The site on this DRBM domain-containing protein from Rhizoctonia solani posed a problem of mixed chemistry. Valines and a tryptophan offered nonpolar surface, but arginines, a glutamate and an asparagine lay among them, spread over helix, strand and loop. A nanobody (VHH) had to cover the greasy parts without stranding the polar groups beside them.

Target sequence: MAGAYQFQSPTQYLTYHAQLQEWADRNHVLLEWQLLQTEYVNGVSVHSVCPSIAGNRVTWAVGRGRQMKHAKDASAEVLINTPGALSQALNGRG

Starting nanobody: QVQLQESGGGLVQAGGSLRLSCAASGSTSSIVLTGWYRQAPGKEREQVAGIARGDFTAYADSVKGRFTISRDNDTVYLQMNSLKPEDTAVYYCAARAFSPDYDTGLLKYWGQGTQVTVSS

Predicted complex (target, then binder):
């Protein structure tokens, strides 16, 4: 029961980031965001982030965006769409 | 801006092996995740394996220990060993990439698929 969350195609009200946060809440794990870099690309600032799950930085799940919300959302999309990654994160906590 | 071409499918006896390839071209430096999916007739498409930046790999439970995903430059491979009739499906490569304007979610690209048939 705990740990179950059914990820859905995102909508304007239910982004990948929001779904990942709900998954974290249901599994009683801390989800944090690490700013990796802010760079200037084609005249705009671009932020790169990755998540930390239960204190473990997930550096391969990088998201980039002009706003932090977009960067987090892209990162969550990578993590949610990597098969078995969230199960591994739960098993690796501790 | 990314094109994916699968190859390596075919007919094989149960217990046999196949190696699928997914060659990416175009704006490949923007790719953050490449995965293999499969769809059998009458079934929903399912993820079987993925490879992210830093060569982090992950697998569905149904293929762990039998399938291996790997990457060499812009080509991603799926080595399929100990094949079973239930592995019969069209296998699709998919890639997720950063959009050029960074104000939307990731762009998703699909190959056209390659048939794998495992006979008993």
């Amino acid at each position: 029961m705990a740990g179950a969350y059914q990820f859905q195609s995102p909508t304007q009200y239910l982004t990948y980031h929001a779904q990942l946060q709900e998954w974290a809440d249901r599994n009683h794990v801390l989800l944090e965001w690490q700013l990796l870099q802010t760079e200037y690309v084609n005249g705009v600032s671009v932020h790169s982030v990755c998540p930390s799950i239960a204190g473990n930085r997930v550096t391969w799940a990088v998201g980039r965006g002009r706003q932090m919300k977009h960067a987090k959302d892209a990162s969550a999309e990578v993590l949610i769409n990597t098969p078995g990654a969230l199960s591994q994160a739960l098993n690796g906590r501790g | 801006q990314v094109q994916l071409q699968e190859s390596g499918g075919g007919l094989v006896q149960a217990g046999g092996s196949l190696r699928l390839s997914c060659a990416a071209s175009g704006s490949t430096s923007s790719i953050v995740l490449t995965g293999w999916y499969r769809q059998a007739p009458g079934k929903e498409r399912e993820q079987v394996a993925g490879i992210a930046r830093g060569d982090f790999t992950a697998y569905a439970d149904s293929v762990k220990g039998r399938f291996t995903i790997s990457r060499d430059n812009d080509t991603v491979y799926l080595q399929m060993n100990s094949l079973k009739p239930e592995d019969t499906a069209v296998y699709y490569c998919a890639a997720r990439a950063f959009s050029p304007d960074y104000d939307t979610g990731l762009l998703k690209y699909w190959g056209q698929g390659t048939q794998v048939t495992v006979s008993s």

All structures and outcomes here were predicted by computer, and none was measured. Residues are numbered sequentially along each chain, not by an antibody scheme. At each step a script made one swap in the incumbent, the best nanobody up to that point.

## Step 1: L33R

Leu33, in the binder's CDR1, lay against Val78 and Asn81 of a target helix. With arginine in its place, the modelled interaction became much weaker, and the starting design remained the incumbent. No reliable pose emerged, so the new contacts were unknown. A long, charged side chain was probably a poor substitute for leucine beside a valine.

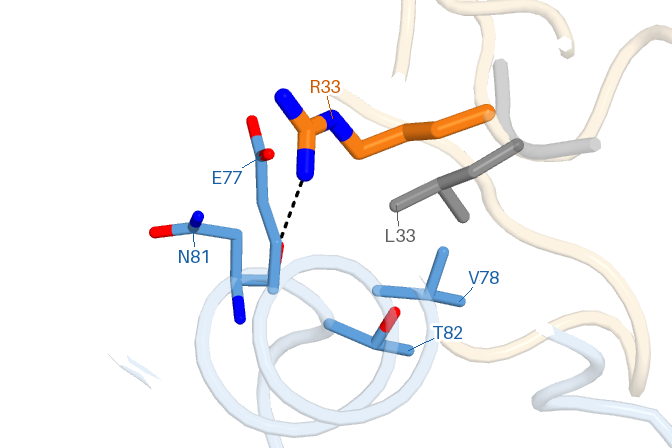
L33R near target Glu77, Val78, Asn81 and Thr82, with the old side chain in gray, the new one in orange and the target's residues in blue. Only one of the repeated predictions is pictured each time, with dashes for its possible hydrogen bonds; only those that persist from model to model count as bonds in the text.

## Step 2: R53L

Arg53 in CDR2 only grazed the target's Trp60. Swapping it for leucine strengthened the modelled interaction, and this variant became the incumbent. Leu53 settled against target Val62, while binder Asp103 gained a hydrogen bond to target His70. The tryptophan and valine formed a nonpolar patch, which likely suited a hydrocarbon side chain better than a charged one.

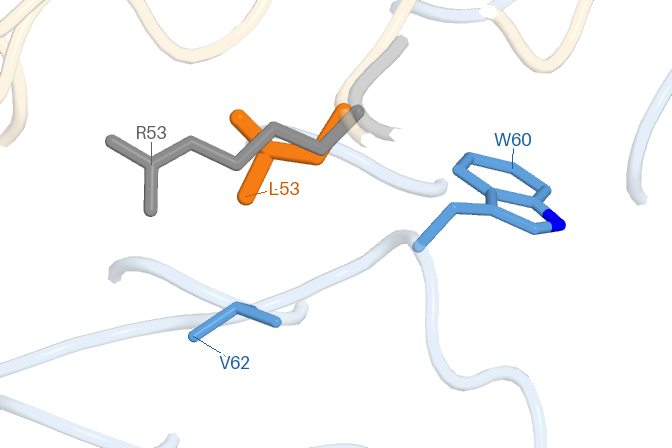
R53L with target Trp60 and Val62.

## Step 3: L106F

The CDR3 residue Leu106 rested on target Ala74 and Glu77, and its backbone hydrogen-bonded to that glutamate. Phenylalanine made the modelled interaction far weaker and was discarded.

The ring reached target Val78 as well, and binder Lys108 found a salt bridge to Glu77, but the backbone bond at 106 was gone. Binder Leu33 lost Val78, Phe98 lost target Gly63, and Asp101 lost a backbone hydrogen bond to target Arg66. The extra bulk appeared to have unsettled its neighbours.

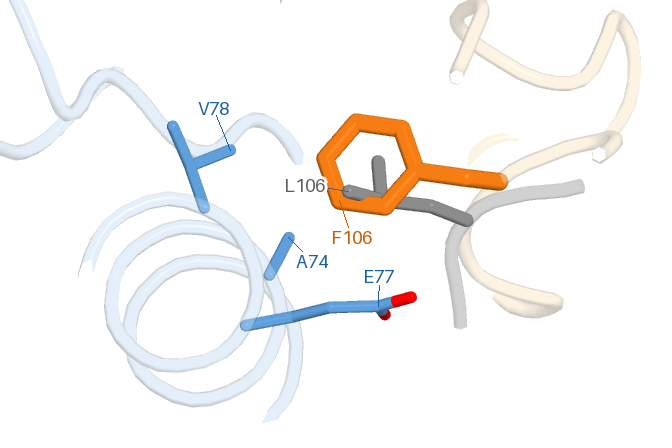
L106F against target Ala74, Glu77 and Val78.

## Step 4: Y102E

Tyr102 in CDR3 covered the target's Val46, Arg64 and Gly65 and made a backbone-to-backbone hydrogen bond with Arg66. When it became glutamate, the modelled interaction weakened sharply, so the incumbent kept its tyrosine.

Glu102 held no lasting contact, despite the target arginines in this region. Binder Asp103 gained a hydrogen bond to the Arg66 backbone, while Asp101 lost its bond to that residue. A complementary charge apparently could not replace a broad ring lying on the strands.

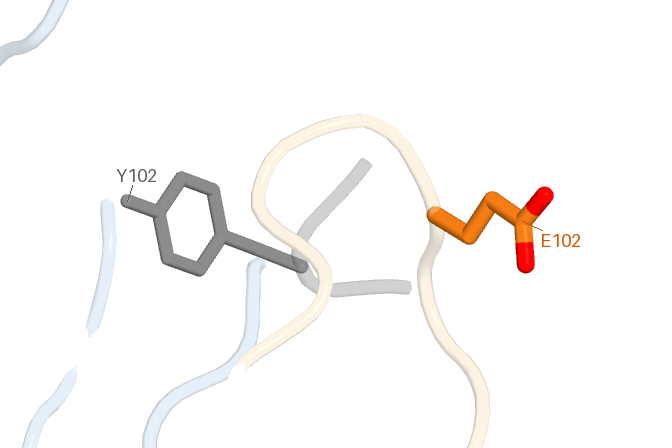
Y102E with the old binder laid onto the new pose, where no target residue is close enough to be drawn.

## Step 5: Y59F

This swap removed the hydroxyl from the binder's Tyr59, a CDR2 residue whose backbone hydrogen-bonded to that of target Pro83. The modelled interaction stayed about the same, and the incumbent stood. Phe59 kept the bond, which plausibly explained the tolerance, since the hydroxyl had no part in it. In CDR3, Tyr102 gained a hydrogen bond to target Arg64 and Asp103 lost its bond to target His70.

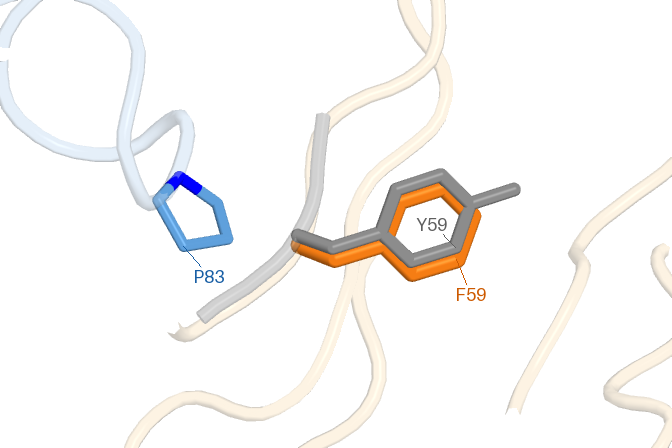
Y59F beside target Pro83.

## Step 6: D103N

Asp103 in CDR3 touched target Arg66 and His70, forming a salt bridge with the first and a hydrogen bond with the second. Its neutral counterpart, asparagine, left the modelled interaction essentially unchanged and was not adopted.

Asn103 still leaned on Arg66 and bonded to His70 through its backbone, although binder Phe98 slipped off target Val62. The lost salt bridge had seemingly been worth little, as is common for ion pairs that compete with water.

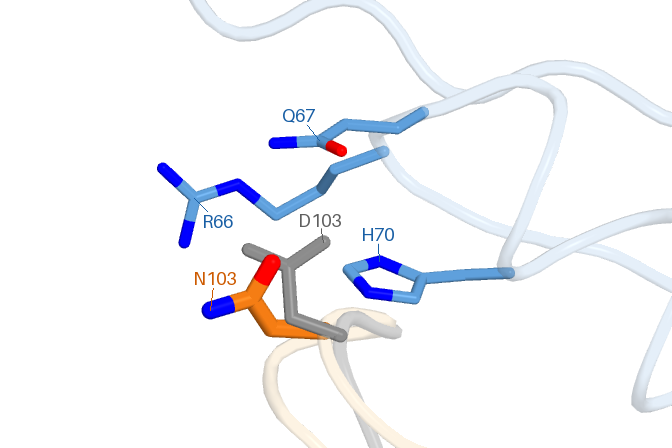
D103N with target Arg66, Gln67 and His70.

## Step 7: F56V

Phe56 in CDR2 spanned two target loop residues, Trp60 and Thr82. The modelled interaction was weaker with valine there, and the swap was dropped. Val56 kept Trp60 but not Thr82, and binder Asp103 lost its packing on target Arg66 and its hydrogen bond to His70. Valine was nonpolar but probably too short to bridge the two loops.

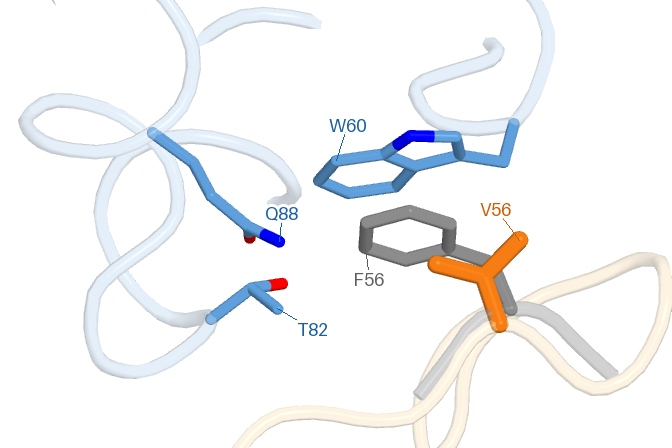
F56V near target Trp60, Thr82 and Gln88.

## Step 8: F56A

The same binder phenylalanine, still lying on target Trp60 and Thr82, was next replaced by alanine. A large loss of strength in the modelled interaction followed, and Phe56 stayed.

Ala56 touched only Trp60. Binder Ala58 picked up Thr82 and Tyr102 bonded to target Arg64, while Asp103 lost its hydrogen bond to target His70. From phenylalanine through valine to alanine, the trend suggested that the amount of nonpolar surface mattered here.

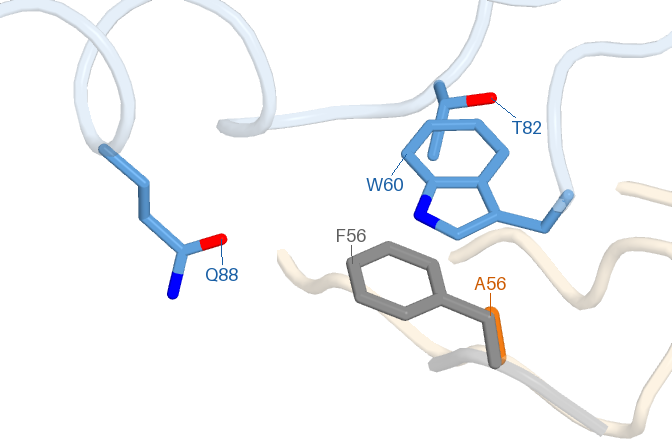
F56A near target Trp60, Thr82 and Gln88.

## Step 9: A58S

Ala58 in CDR2 made glancing contact with the target's Thr82, Pro83 and Gln88. Serine made no appreciable difference to the modelled interaction, and the incumbent was retained. Ser58 hydrogen-bonded to the Pro83 backbone, and binder Tyr102 to target Arg64. The new bonds may only have repaid the cost of taking polar groups out of water.

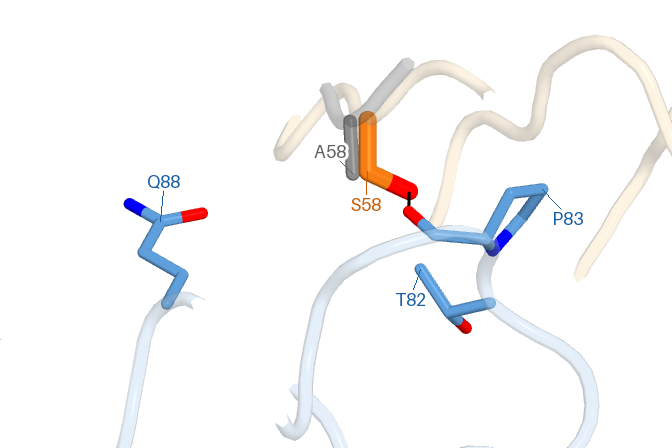
A58S with target Thr82, Pro83 and Gln88.

## Step 10: V32H

Val32 in CDR1, which met the target's Val78, was swapped for histidine. The modelled interaction came out far weaker, and the valine was kept.

His32 lay against target Arg64 instead, and the interface shifted. Binder Phe98 left target Val62 and Gly63 for Val46, Pro100 reached target Val41, and Asp103 bonded to target Gln67. Binder Tyr59 lost its backbone bond to target Pro83. The larger, more polar ring probably did not fit the space beside Val78.

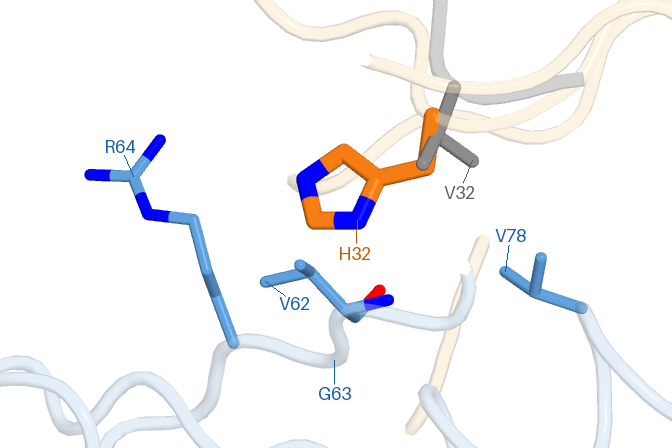
V32H among target Val62, Gly63, Arg64 and Val78.

## Step 11: L106V

Valine was tried at binder Leu106, which touched target Ala74 and Glu77 and bonded to the latter through its backbone. This weakened the modelled interaction and was not carried forward.

Val106 touched Glu77 alone, without the backbone bond. Binder Asp101 and Asp103 also lost their hydrogen bonds to target Arg66 and His70, respectively. With both a larger and a smaller side chain faring worse, the position seemed to call for leucine's size and shape.

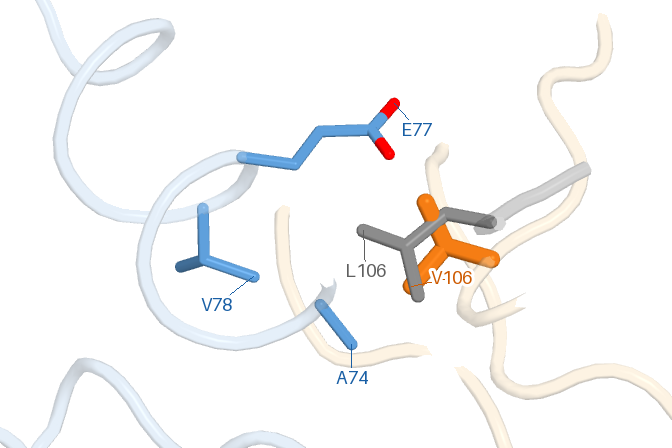
L106V against target Ala74, Glu77 and Val78.

## Step 12: R96T

Arg96 in CDR3 lay along target Glu77 and Asn81, with a salt bridge to the former and a hydrogen bond to the latter. Threonine left the modelled interaction much weaker, and the incumbent held.

Thr96 had no persistent partner. Binder Leu33 also came away from target Val78, and Leu106 lost its backbone bond to Glu77. Arginine's reach and charge had likely anchored this part of the binder to the helix, though the swap removed both at once and could not separate them.

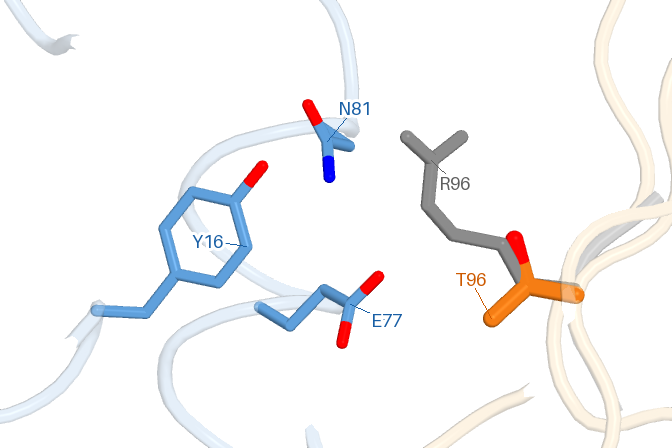
R96T with target Tyr16, Glu77 and Asn81.

## Step 13: L33T

Binder Leu33, in contact with target Val78 and Asn81, was swapped for threonine. The modelled interaction lost a great deal of strength, so leucine remained.

Thr33 merely brushed Val78 and target Thr82. Although binder Ala58 gained contact with target Pro83, the hydrogen bonds from binder Gln47 to Asn81 and binder Tyr59 to Pro83 disappeared, as did the packing of Asp103 on target Arg66. Taken with the arginine result, this pointed to a need for a mid-sized nonpolar side chain.

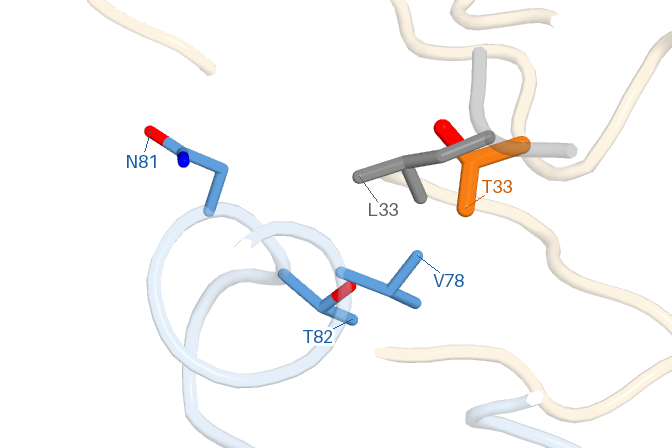
L33T near target Val78, Asn81 and Thr82.

## Step 14: G54E

Gly54 in CDR2 had no regular contact with the target. With glutamate there the modelled interaction grew stronger, and the variant, still carrying R53L, took over as incumbent.

Glu54 hydrogen-bonded to the target's Thr59 and rested against both it and Trp60. In CDR3, Tyr102 gained packing on target Arg66, while Asp101 and Asp103 lost hydrogen bonds to target Arg66 and His70. The likely benefit was a wider interface, with glutamate's methylenes covering the loop and its polar end finding a partner.

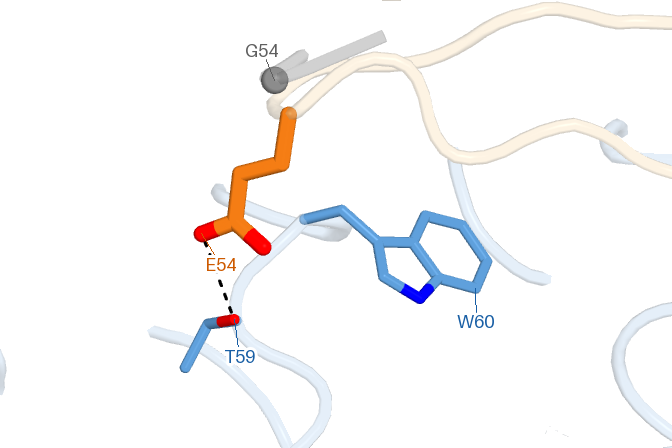
G54E with target Thr59 and Trp60.

## Step 15: F98L

Phe98 in CDR3 stretched across target Val62, Gly63 and Arg64. Changing it to leucine gave a weaker modelled interaction, and the swap was set aside. Leu98 retained only Arg64. Glycine leaves a strand's backbone exposed, and a flat ring presumably covered that surface better than a branched chain could.

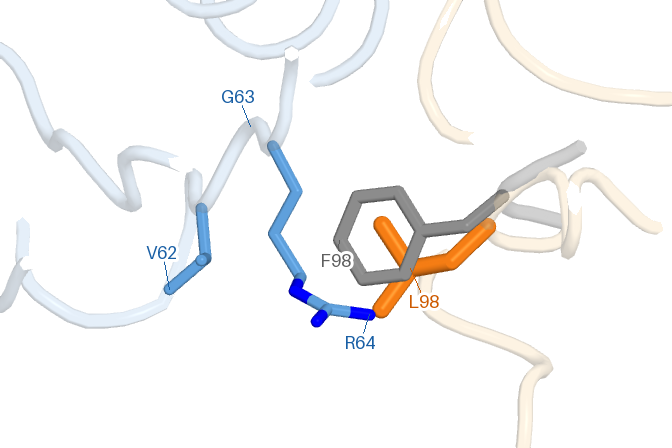
F98L over target Val62, Gly63 and Arg64.

## Step 16: T104S

Thr104 in CDR3, which had no consistent target partner, became serine. The modelled interaction held roughly level, and the incumbent was unchanged. Ser104 just skimmed target His70. The missing methyl group had probably contributed little at the rim of the interface.

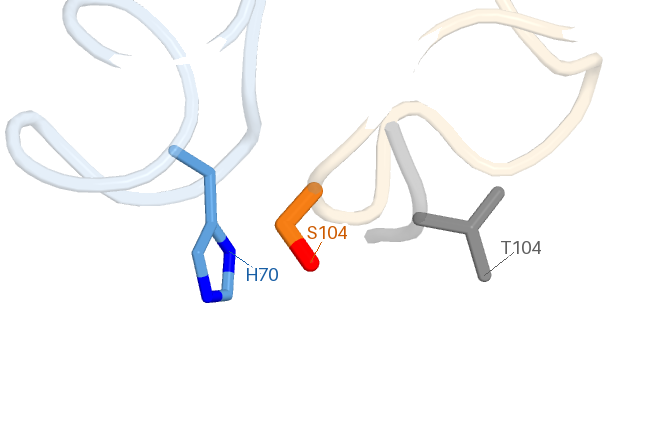
T104S beside target His70.

## Step 17: A58G

In the incumbent, binder Ala58 lightly touched target Thr82, Pro83, Ala85 and Gln88. The modelled interaction got stronger on swapping it for glycine, which made this variant the new incumbent.

Gly58 itself only brushed Pro83, but binder Phe56 now reached Ala85. Removing the methyl may have given the ring room to settle, or let the backbone relax. Serine, which frees no space, had brought no such gain.

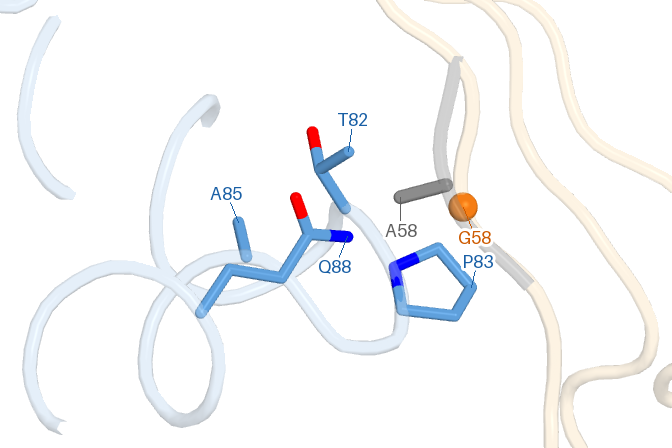
A58G with target Thr82, Pro83, Ala85 and Gln88.

## Step 18: T57I

Thr57 in CDR2 made no sustained contact with the target. Isoleucine neither strengthened nor weakened the modelled interaction noticeably, and it was not kept. Ile57 found no partner either, so its added nonpolar surface presumably had nothing to cover.

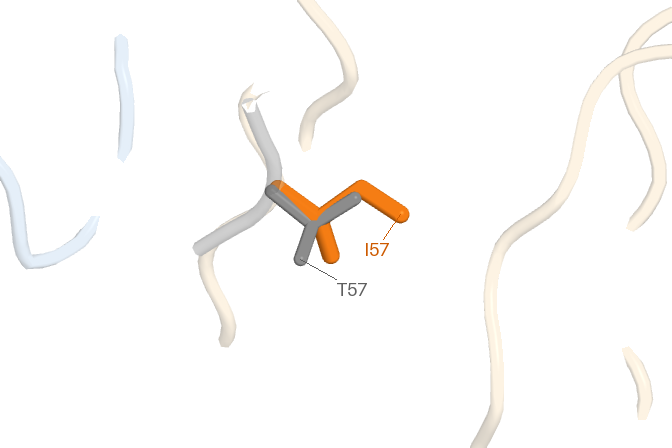
T57I, with no target residue near enough to be drawn.

## Step 19: D103L

Binder Asp103 lay against target Arg66, formed a salt bridge with it, and bonded to target His70 through its backbone. With leucine, the modelled interaction was much as before, and the incumbent stayed.

Leu103 rested on both target residues and preserved the backbone bond. As with asparagine, losing the charge had little effect, which suggested that packing and backbone bonding could suffice here.

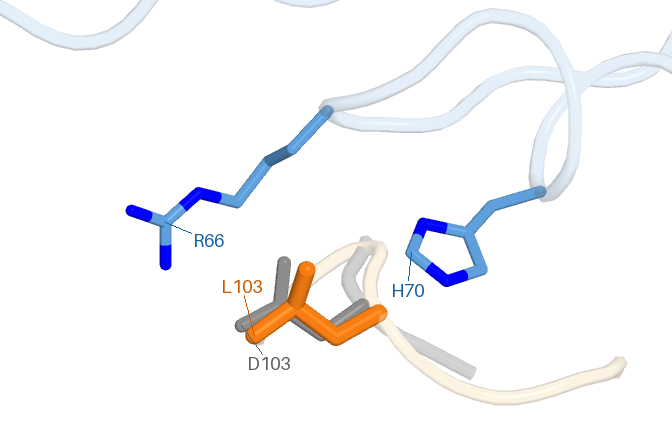
D103L with target Arg66 and His70.

## The resulting design

The best design overall carried R53L, G54E and A58G, all in CDR2. Its modelled interaction was far stronger than that of the starting nanobody, and its interface was predicted with confidence.

Final nanobody: QVQLQESGGGLVQAGGSLRLSCAASGSTSSIVLTGWYRQAPGKEREQVAGIALEDFTGYADSVKGRFTISRDNDTVYLQMNSLKPEDTAVYYCAARAFSPDYDTGLLKYWGQGTQVTVSS

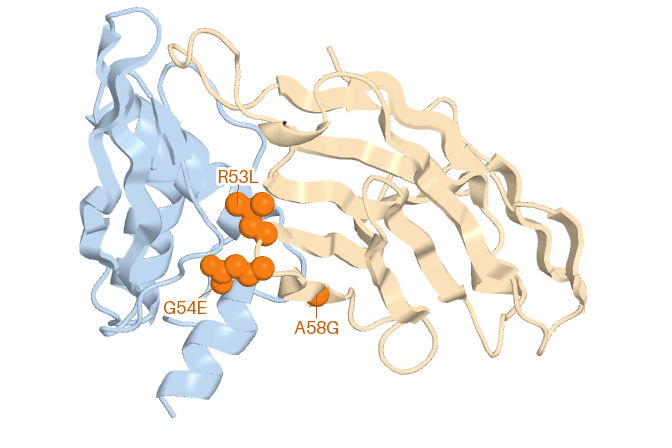
The whole final complex, with the target in pale blue, the binder in pale orange and the side chains that differ from the start as orange spheres.

## What the target wanted

Along the target helix, the predictions favored closely fitted nonpolar side chains around an arginine. In the final design, binder Val32 met target Val78, Leu33 met Asn81, Leu106 lay on Ala74 and Glu77, and Arg96 engaged Glu77 and Asn81. Framework Gln47, never varied, added contacts with target Asn81 and Pro83.

Over the strands, they favored aromatic rings: binder Phe98 on target Val62 to Arg64, and Tyr102 on Val46, Arg64 and Gly65. Around target Trp60, they favored leucine at binder position 53, a glutamate at 54 that reached target Thr59, a full phenylalanine ring at 56, and glycine at 58. Binder positions 57, 59, 103 and 104 tolerated the swaps tried.

The predictions argued against shrinking the side chains at binder positions 56, 96, 98 and 106, putting rings at 32 or 106, and using polar or charged replacements at 33 or 102. Polar contacts were best judged one by one: the arginine that paired with target Glu77 was costly to replace, whereas the salt bridge to target Arg66 could be given up with little predicted effect.